Side-chain chemistry of a minibinder against a Legionella Fe(2+)-trafficking protein

A binder for this site must cover exposed nonpolar side chains while accommodating the amides, hydroxyls and charges scattered among them, which are costly to bury without a partner. The site spans helices and loops of the probable Fe(2+)-trafficking protein from Legionella pneumophila, and the binder is a three-helix protein of 64 residues. All structures and outcomes described here are computed predictions, and none has been measured in an experiment.

Target sequence: MSRTVFCCKLKQEAEGLEKQPFPGELGKKVFNEVSKQAWNMWLSHQTMLINEYRLNLIEARAREFLKEEMQKYFFGEGSDKPSGYKEIK

Starting binder sequence: SKEEERIINEHRAFLKKLRKKMRKKGLGIHELLAADPKIYKEHIKASTKFWAAMFAEDARDDQQ

Backbone model:
């Protein structure tokens, strides 16, 4: 019944999501590369960001910010940190 | 769309409820979710619904 994916966040095989979490190419990528556990971790992190930055989710800017942060969280921008860009944080 | 906006506003209301609980207990969001499995599960459900609505809204040409 459950499916297994190699989770890009956990760096191991783990139970995948039962269905694509949102439409589009990014949703397909998450479905194929992110485990249920990692997705749930992101959802908690997202809520932290919404609260800390007081995001108004009706605003498209706020939703775009969350989409960018999600992509960094799973796929990307963090792996470029060693170049000194994000060490200050 | 109206339904997607309703879902987004529903999520905002849920998060407002969570903030009240955070203040009452003196906990951050991660601590609250770790301490209360029912709230954790509700949060997963609400957030997942929000993500589906958010991308459906943004994918439509109606926003041009």
């Amino acid at each position: 019944m459950s499916r297994t994916v190699f989770c890009c966040k956990l760096k191991q095989e783990a139970e995948g999501l039962e269905k694509q979490p949102f439409p589009g190419e990014l949703g397909k990528k998450v479905f194929n590369e992110v485990s249920k556990q990692a997705w749930n971790m992101w959802l908690s992190h997202q809520t932290m960001l919404i609260n800390e930055y007081r995001l108004n989710l009706i605003e498209a800017r706020a939703r775009e910010f969350l989409k960018e942060e999600m992509q960094k969280y799973f796929f990307g921008e963090g792996s470029d940190k060693p170049s000194g860009y994000k060490e200050i944080k | 769309s109206k339904e997607e906006e309703r879902i987004i506003n529903e999520h905002r209301a849920f998060l407002k409820k969570l903030r009240k609980k955070m203040r009452k207990k003196g906990l951050g969001i991660h601590e609250l979710l770790a301490a209360d499995p029912k709230i954790y599960k509700e949060h997963i459900k609400a957030s997942t619904k929000f993500w589906a609505a958010m991308f459906a809204e943004d994918a439509r040409d109606d926003q041009q």

Trial 1 applies I8->Q + A52->N + A56->M to the starting binder. I8, on the first helix, rests against target L57, I58 and R63, while both alanines, on the third, graze the target loop around P23. Predicted binding is essentially unchanged, and the starting design stays. Q8 only brushes target R63, while N52 hydrogen-bonds to the backbone of target P21, so lost packing and new polar contacts may cancel.

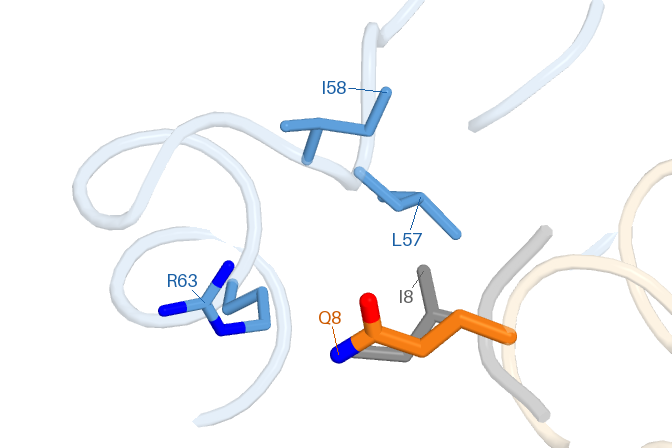
The I8->Q edit is shown near target L57, I58 and R63, with the old side chain gray, the new one orange and target residues blue. Only one of the repeated predictions is pictured each time, with dashes for its possible hydrogen bonds; some don't hold up in repeat predictions, and the text doesn't count them.

Trial 2 makes E5->M + I29->L. Binder E5 skims target I58, and I29, on the second helix, lies against target T47 and M48. The pair is expected to help slightly and gives the best design so far. L29 keeps the same partners, while M5 settles against target I58. Better cover for that nonpolar loop residue is a plausible reason, though neither edit is tested alone.

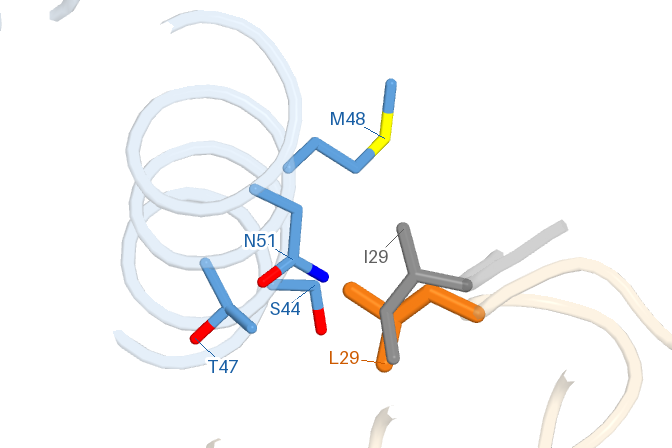
The I29->L edit is shown with target S44, T47, M48 and N51.

Trial 3 combines I8->F + I44->Y + M54->E. Binder I8 meets target L57, I58 and R63; on the third helix, I44 meets target N40 and L43, and M54 meets target R63 and K67. The variant is predicted to bind more weakly and is dropped. Y44 adds target W39, but F8 retains only target R63. E54 forms salt bridges with both basic residues, yet sits near target E64. Charge repulsion or lost loop packing may outweigh the gains.

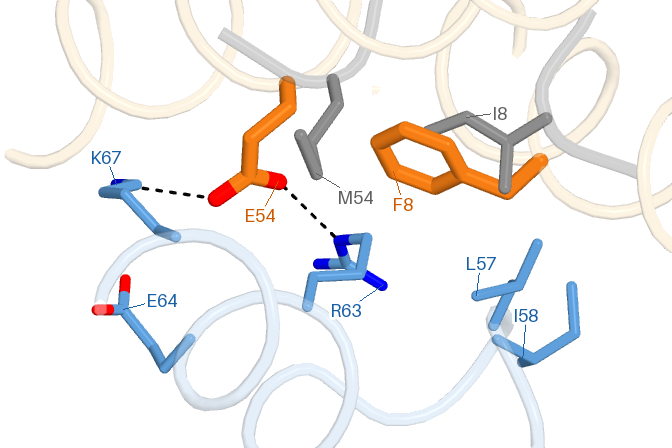
The M54->E and I8->F edits are shown with target L57, I58, R63, E64 and K67.

Trial 4 introduces L15->Y + A52->Y + D58->Y. On the first helix, L15 contacts target I50. On the third, A52 grazes target P21 through P23, and D58 forms salt bridges with target R63 and K67. These edits are predicted to impair binding greatly, and none is kept. All three tyrosines make hydrogen bonds, Y15 with target N51, but binder R19 loses its own bond to N51 and the D58 salt bridges disappear. The bulky rings may displace better interactions than they supply.

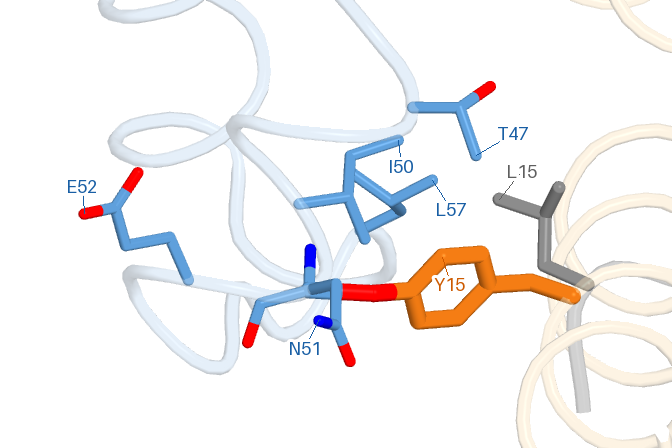
The L15->Y edit is shown with target T47, I50 and N51.

Trial 5 tests R12->F + L33->Y + F55->Q. R12, on the first helix, hydrogen-bonds to target N56 and lies along target L57 and I58, and L33, on the second, skims target S44. F55, on the third, covers target F22, P23, L26 and K67. Much weaker binding is predicted, so the set is discarded. The binder shifts, and Q55 trades that packing for a hydrogen bond to the backbone of target P23. Uncovering a nonpolar patch is a likely cost, although either new ring could also drive the shift.

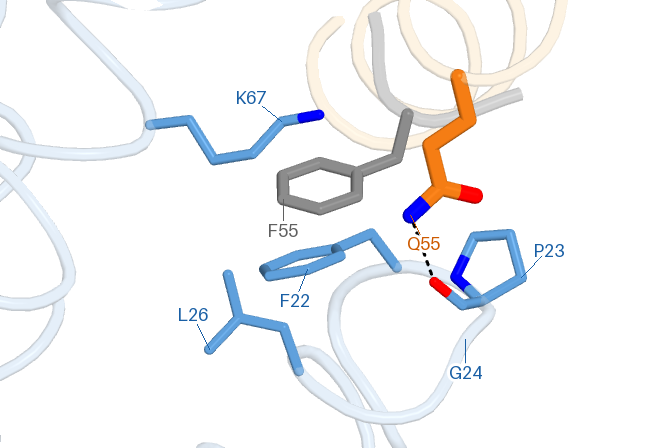
The F55->Q edit is shown with target F22, P23, L26 and K67.

Trial 6 makes R12->M alone, replacing the arginine that meets target N56, L57 and I58. No appreciable change in binding is predicted, and the edit is set aside. M12 loses the hydrogen bond but still lies against target L57 and I58, suggesting that the arginine's nonpolar stem supplies much of its value.

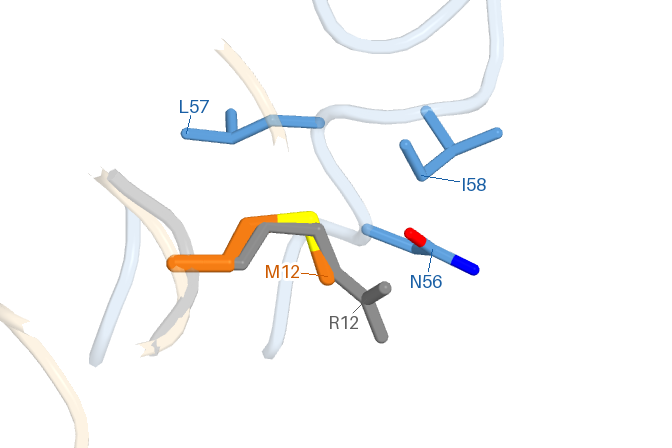
The R12->M edit is shown with target N56, L57 and I58.

In trial 7, D58->E lengthens the binder acid that pairs with target R63 and K67 near target E64. This is expected neither to help nor to hurt, and the best design so far stands. E58 has no lasting contact with the target. The original salt bridges may therefore be worth little, perhaps because water and the neighboring acid offset them.

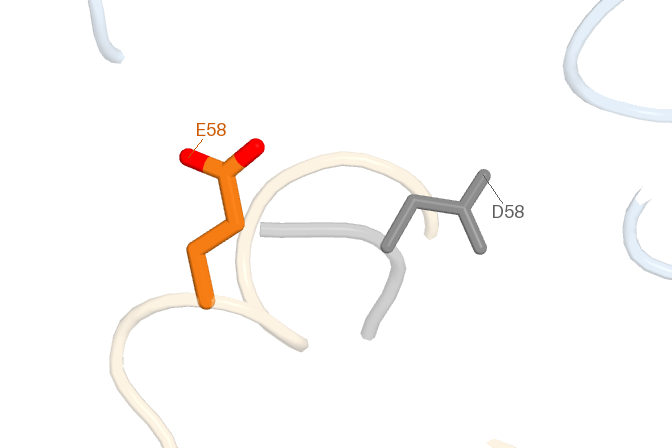
The D58->E edit is shown with the old binder laid onto the new pose and no target residue near enough to draw.

Trial 8 makes W51->M in the third helix. The tryptophan contacts target F22, W39, W42, Q46, L66, K67 and M70, with a hydrogen bond to Q46. The variant is predicted to bind far more tightly and becomes the best design so far. M51 contacts only target W39, but binder T48 now hydrogen-bonds to that residue, binder F50 reaches target Q46, and binder F55 reaches target M70. The contacts alone do not explain so large a gain. Possibly the rigid indole crowds the site, and a flexible chain lets its neighbors settle.

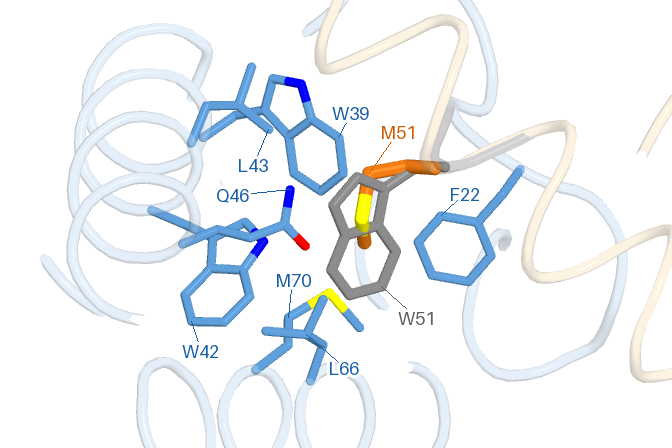
The W51->M edit is shown with target F22, W39, W42, Q46, L66 and M70.

Trial 9 joins R12->M + A52->E + D58->I. Binder R12 still meets target N56, L57 and I58, A52 grazes the loop around target F22, and D58 pairs with target R63 and K67. The combination is predicted to improve binding and is carried forward. M12 keeps the loop packing, E52 stays marginal, and binder I58 rests against target R63 and K67, while binder D61 takes up a salt bridge with R63. Since R12->M alone was neutral earlier, covering the stems of these basic residues is a plausible but unisolated cause.

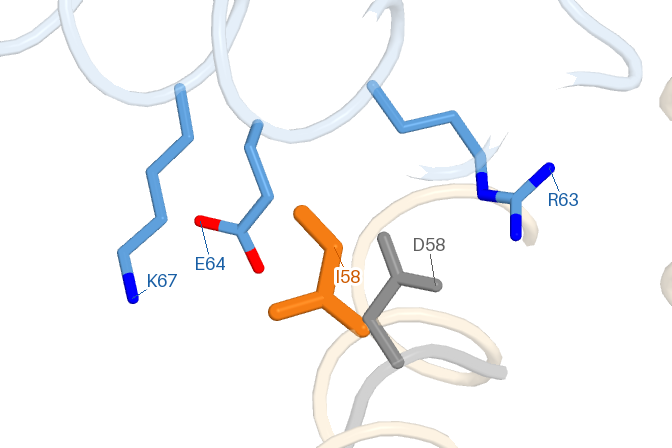
The D58->I edit is shown with target R63, E64 and K67.

Trial 10 makes E4->L + Y40->R. E4, on the first helix, has no stable partner, and Y40, on the third, only brushes target N40. Predicted binding stays about level, and the pair is not adopted. L4 just reaches target R63 and R40 holds no contact, so both positions appear peripheral.

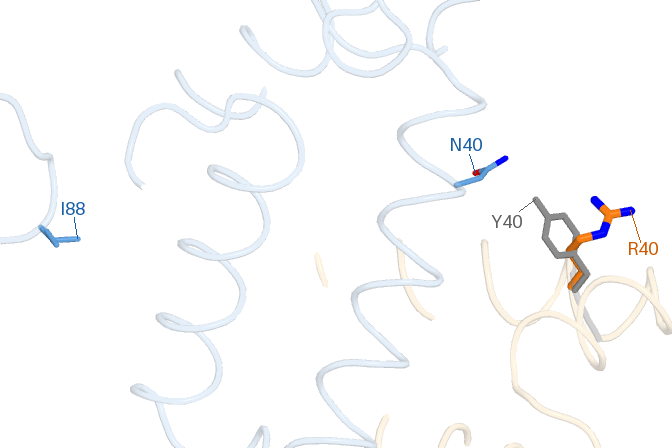
The Y40->R edit is shown with target N40 and I88.

Trial 11 tests D62->E near the binder's C terminus, where the aspartate sits close to target E64. The edit is expected to make little difference and is left out. E62 gains a salt bridge with target K67 but remains near the like charge, and an ion pair at a helix end may add little.

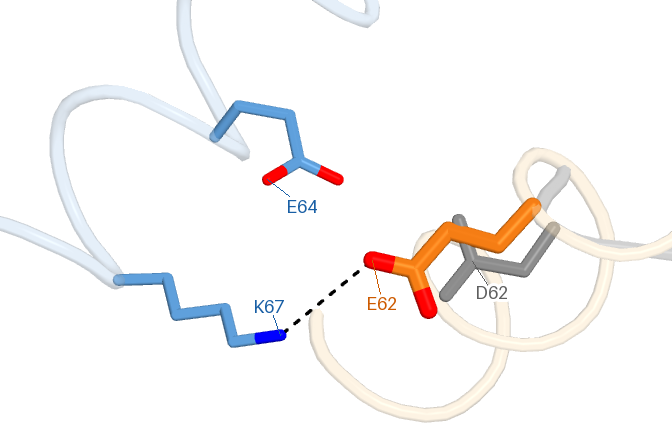
The D62->E edit is shown with target E64 and K67.

Trial 12 combines Y40->R + T48->N + F55->M. Binder Y40 skims target N40, T48 hydrogen-bonds to target W39, and F55 covers target F22, L26, K67 and M70. Slightly tighter binding is predicted, making this the best design so far. R40 finds no steady partner, N48 preserves the hydrogen bond, and M55 keeps target F22 and K67. Binder M51 now also reaches F22, so the methionines may share this patch more comfortably, though no single edit can be credited.

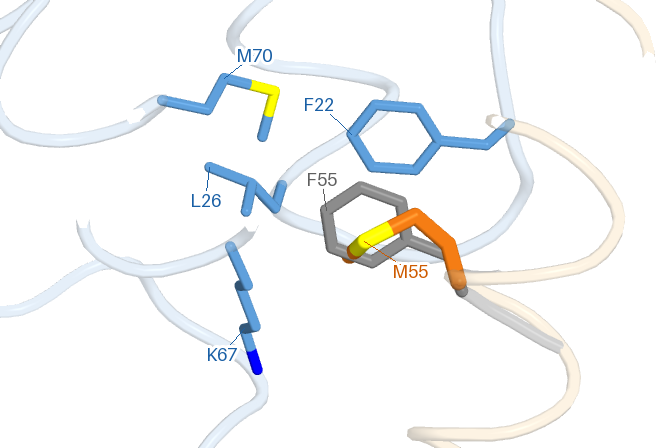
The F55->M edit is shown with target F22, L26, K67 and M70.

Trial 13 applies L18->H + I44->T + F50->L. On the first helix, L18 grazes target T47; on the third, I44 contacts target N40, and F50 spans target Q46, L57 and L66. The set is expected to hurt severely and is rejected. H18 and T44 make little or no contact, and L50 retains only target L57. Leucine may be too short to span the site, although the polar replacements could contribute.

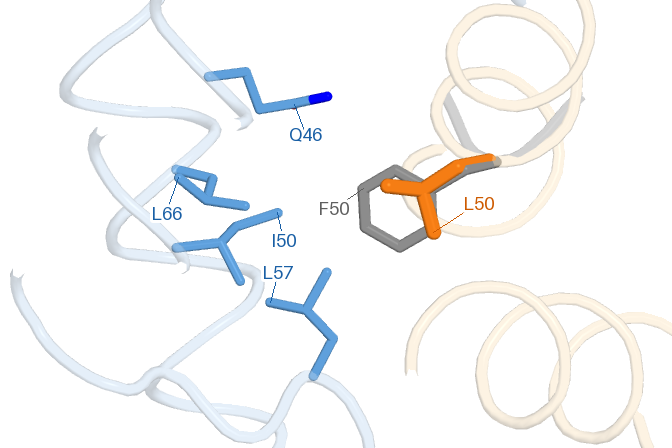
The F50->L edit is shown with target Q46, I50, L57 and L66.

Trial 14 makes H43->T + F50->I + M54->E along the third helix. H43 lies against target L43 and hydrogen-bonds to target T47, F50 spans target Q46, L57 and L66, and M54 meets target R63 and L66. This variant is predicted to bind far more weakly and is not kept. T43 loses the hydrogen bond, binder I50 reaches only target L57, and E54 touches target R63 without a salt bridge. Leaving target L66 uncovered is probably part of the cost.

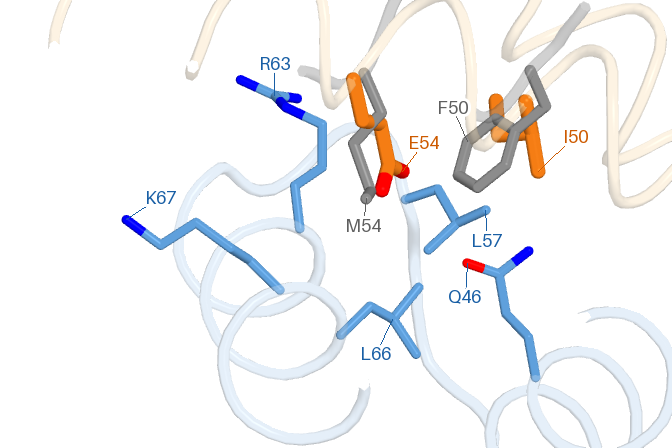
The M54->E and F50->I edits are shown with target Q46, L57, R63, L66 and K67.

The best design overall is that of trial 12, which is predicted to bind far more tightly than the start and has a confidently modelled interface. It carries E5->M + R12->M + I29->L + Y40->R + T48->N + W51->M + A52->E + F55->M + D58->I.

Final binder sequence: SKEEMRIINEHMAFLKKLRKKMRKKGLGLHELLAADPKIRKEHIKASNKFMEAMMAEIARDDQQ

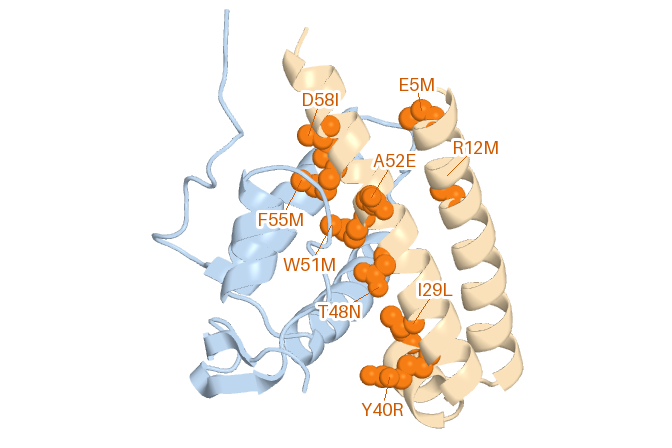
The final complex is shown with the target pale blue, the binder pale orange and side chains that differ from the start as orange spheres.

The predictions favor a binder whose third helix presents a largely nonpolar face. The clearest preference is methionine over tryptophan at position 51, facing target F22, W39 and M70. Less directly, grouped edits support phenylalanine at 50, methionine at 54 and 55, and isoleucine at 58. On the other helices, nonpolar residues at 5, 8 and 12 cover target L57 and I58, while leucines at 15 and 29 cover target T47, M48 and I50. The favored design also keeps hydrogen bonds from binder R19, H43 and N48 to target N51, T47 and W39, respectively.

The predictions disfavor combinations that shrink binder position 50, put glutamate at 54 or glutamine at 55, or add several aromatic rings. Extra salt bridges to target R63 and K67 bring no reliable predicted gain, and a side chain's fit with its neighbors appears to matter more than how much of the target it touches.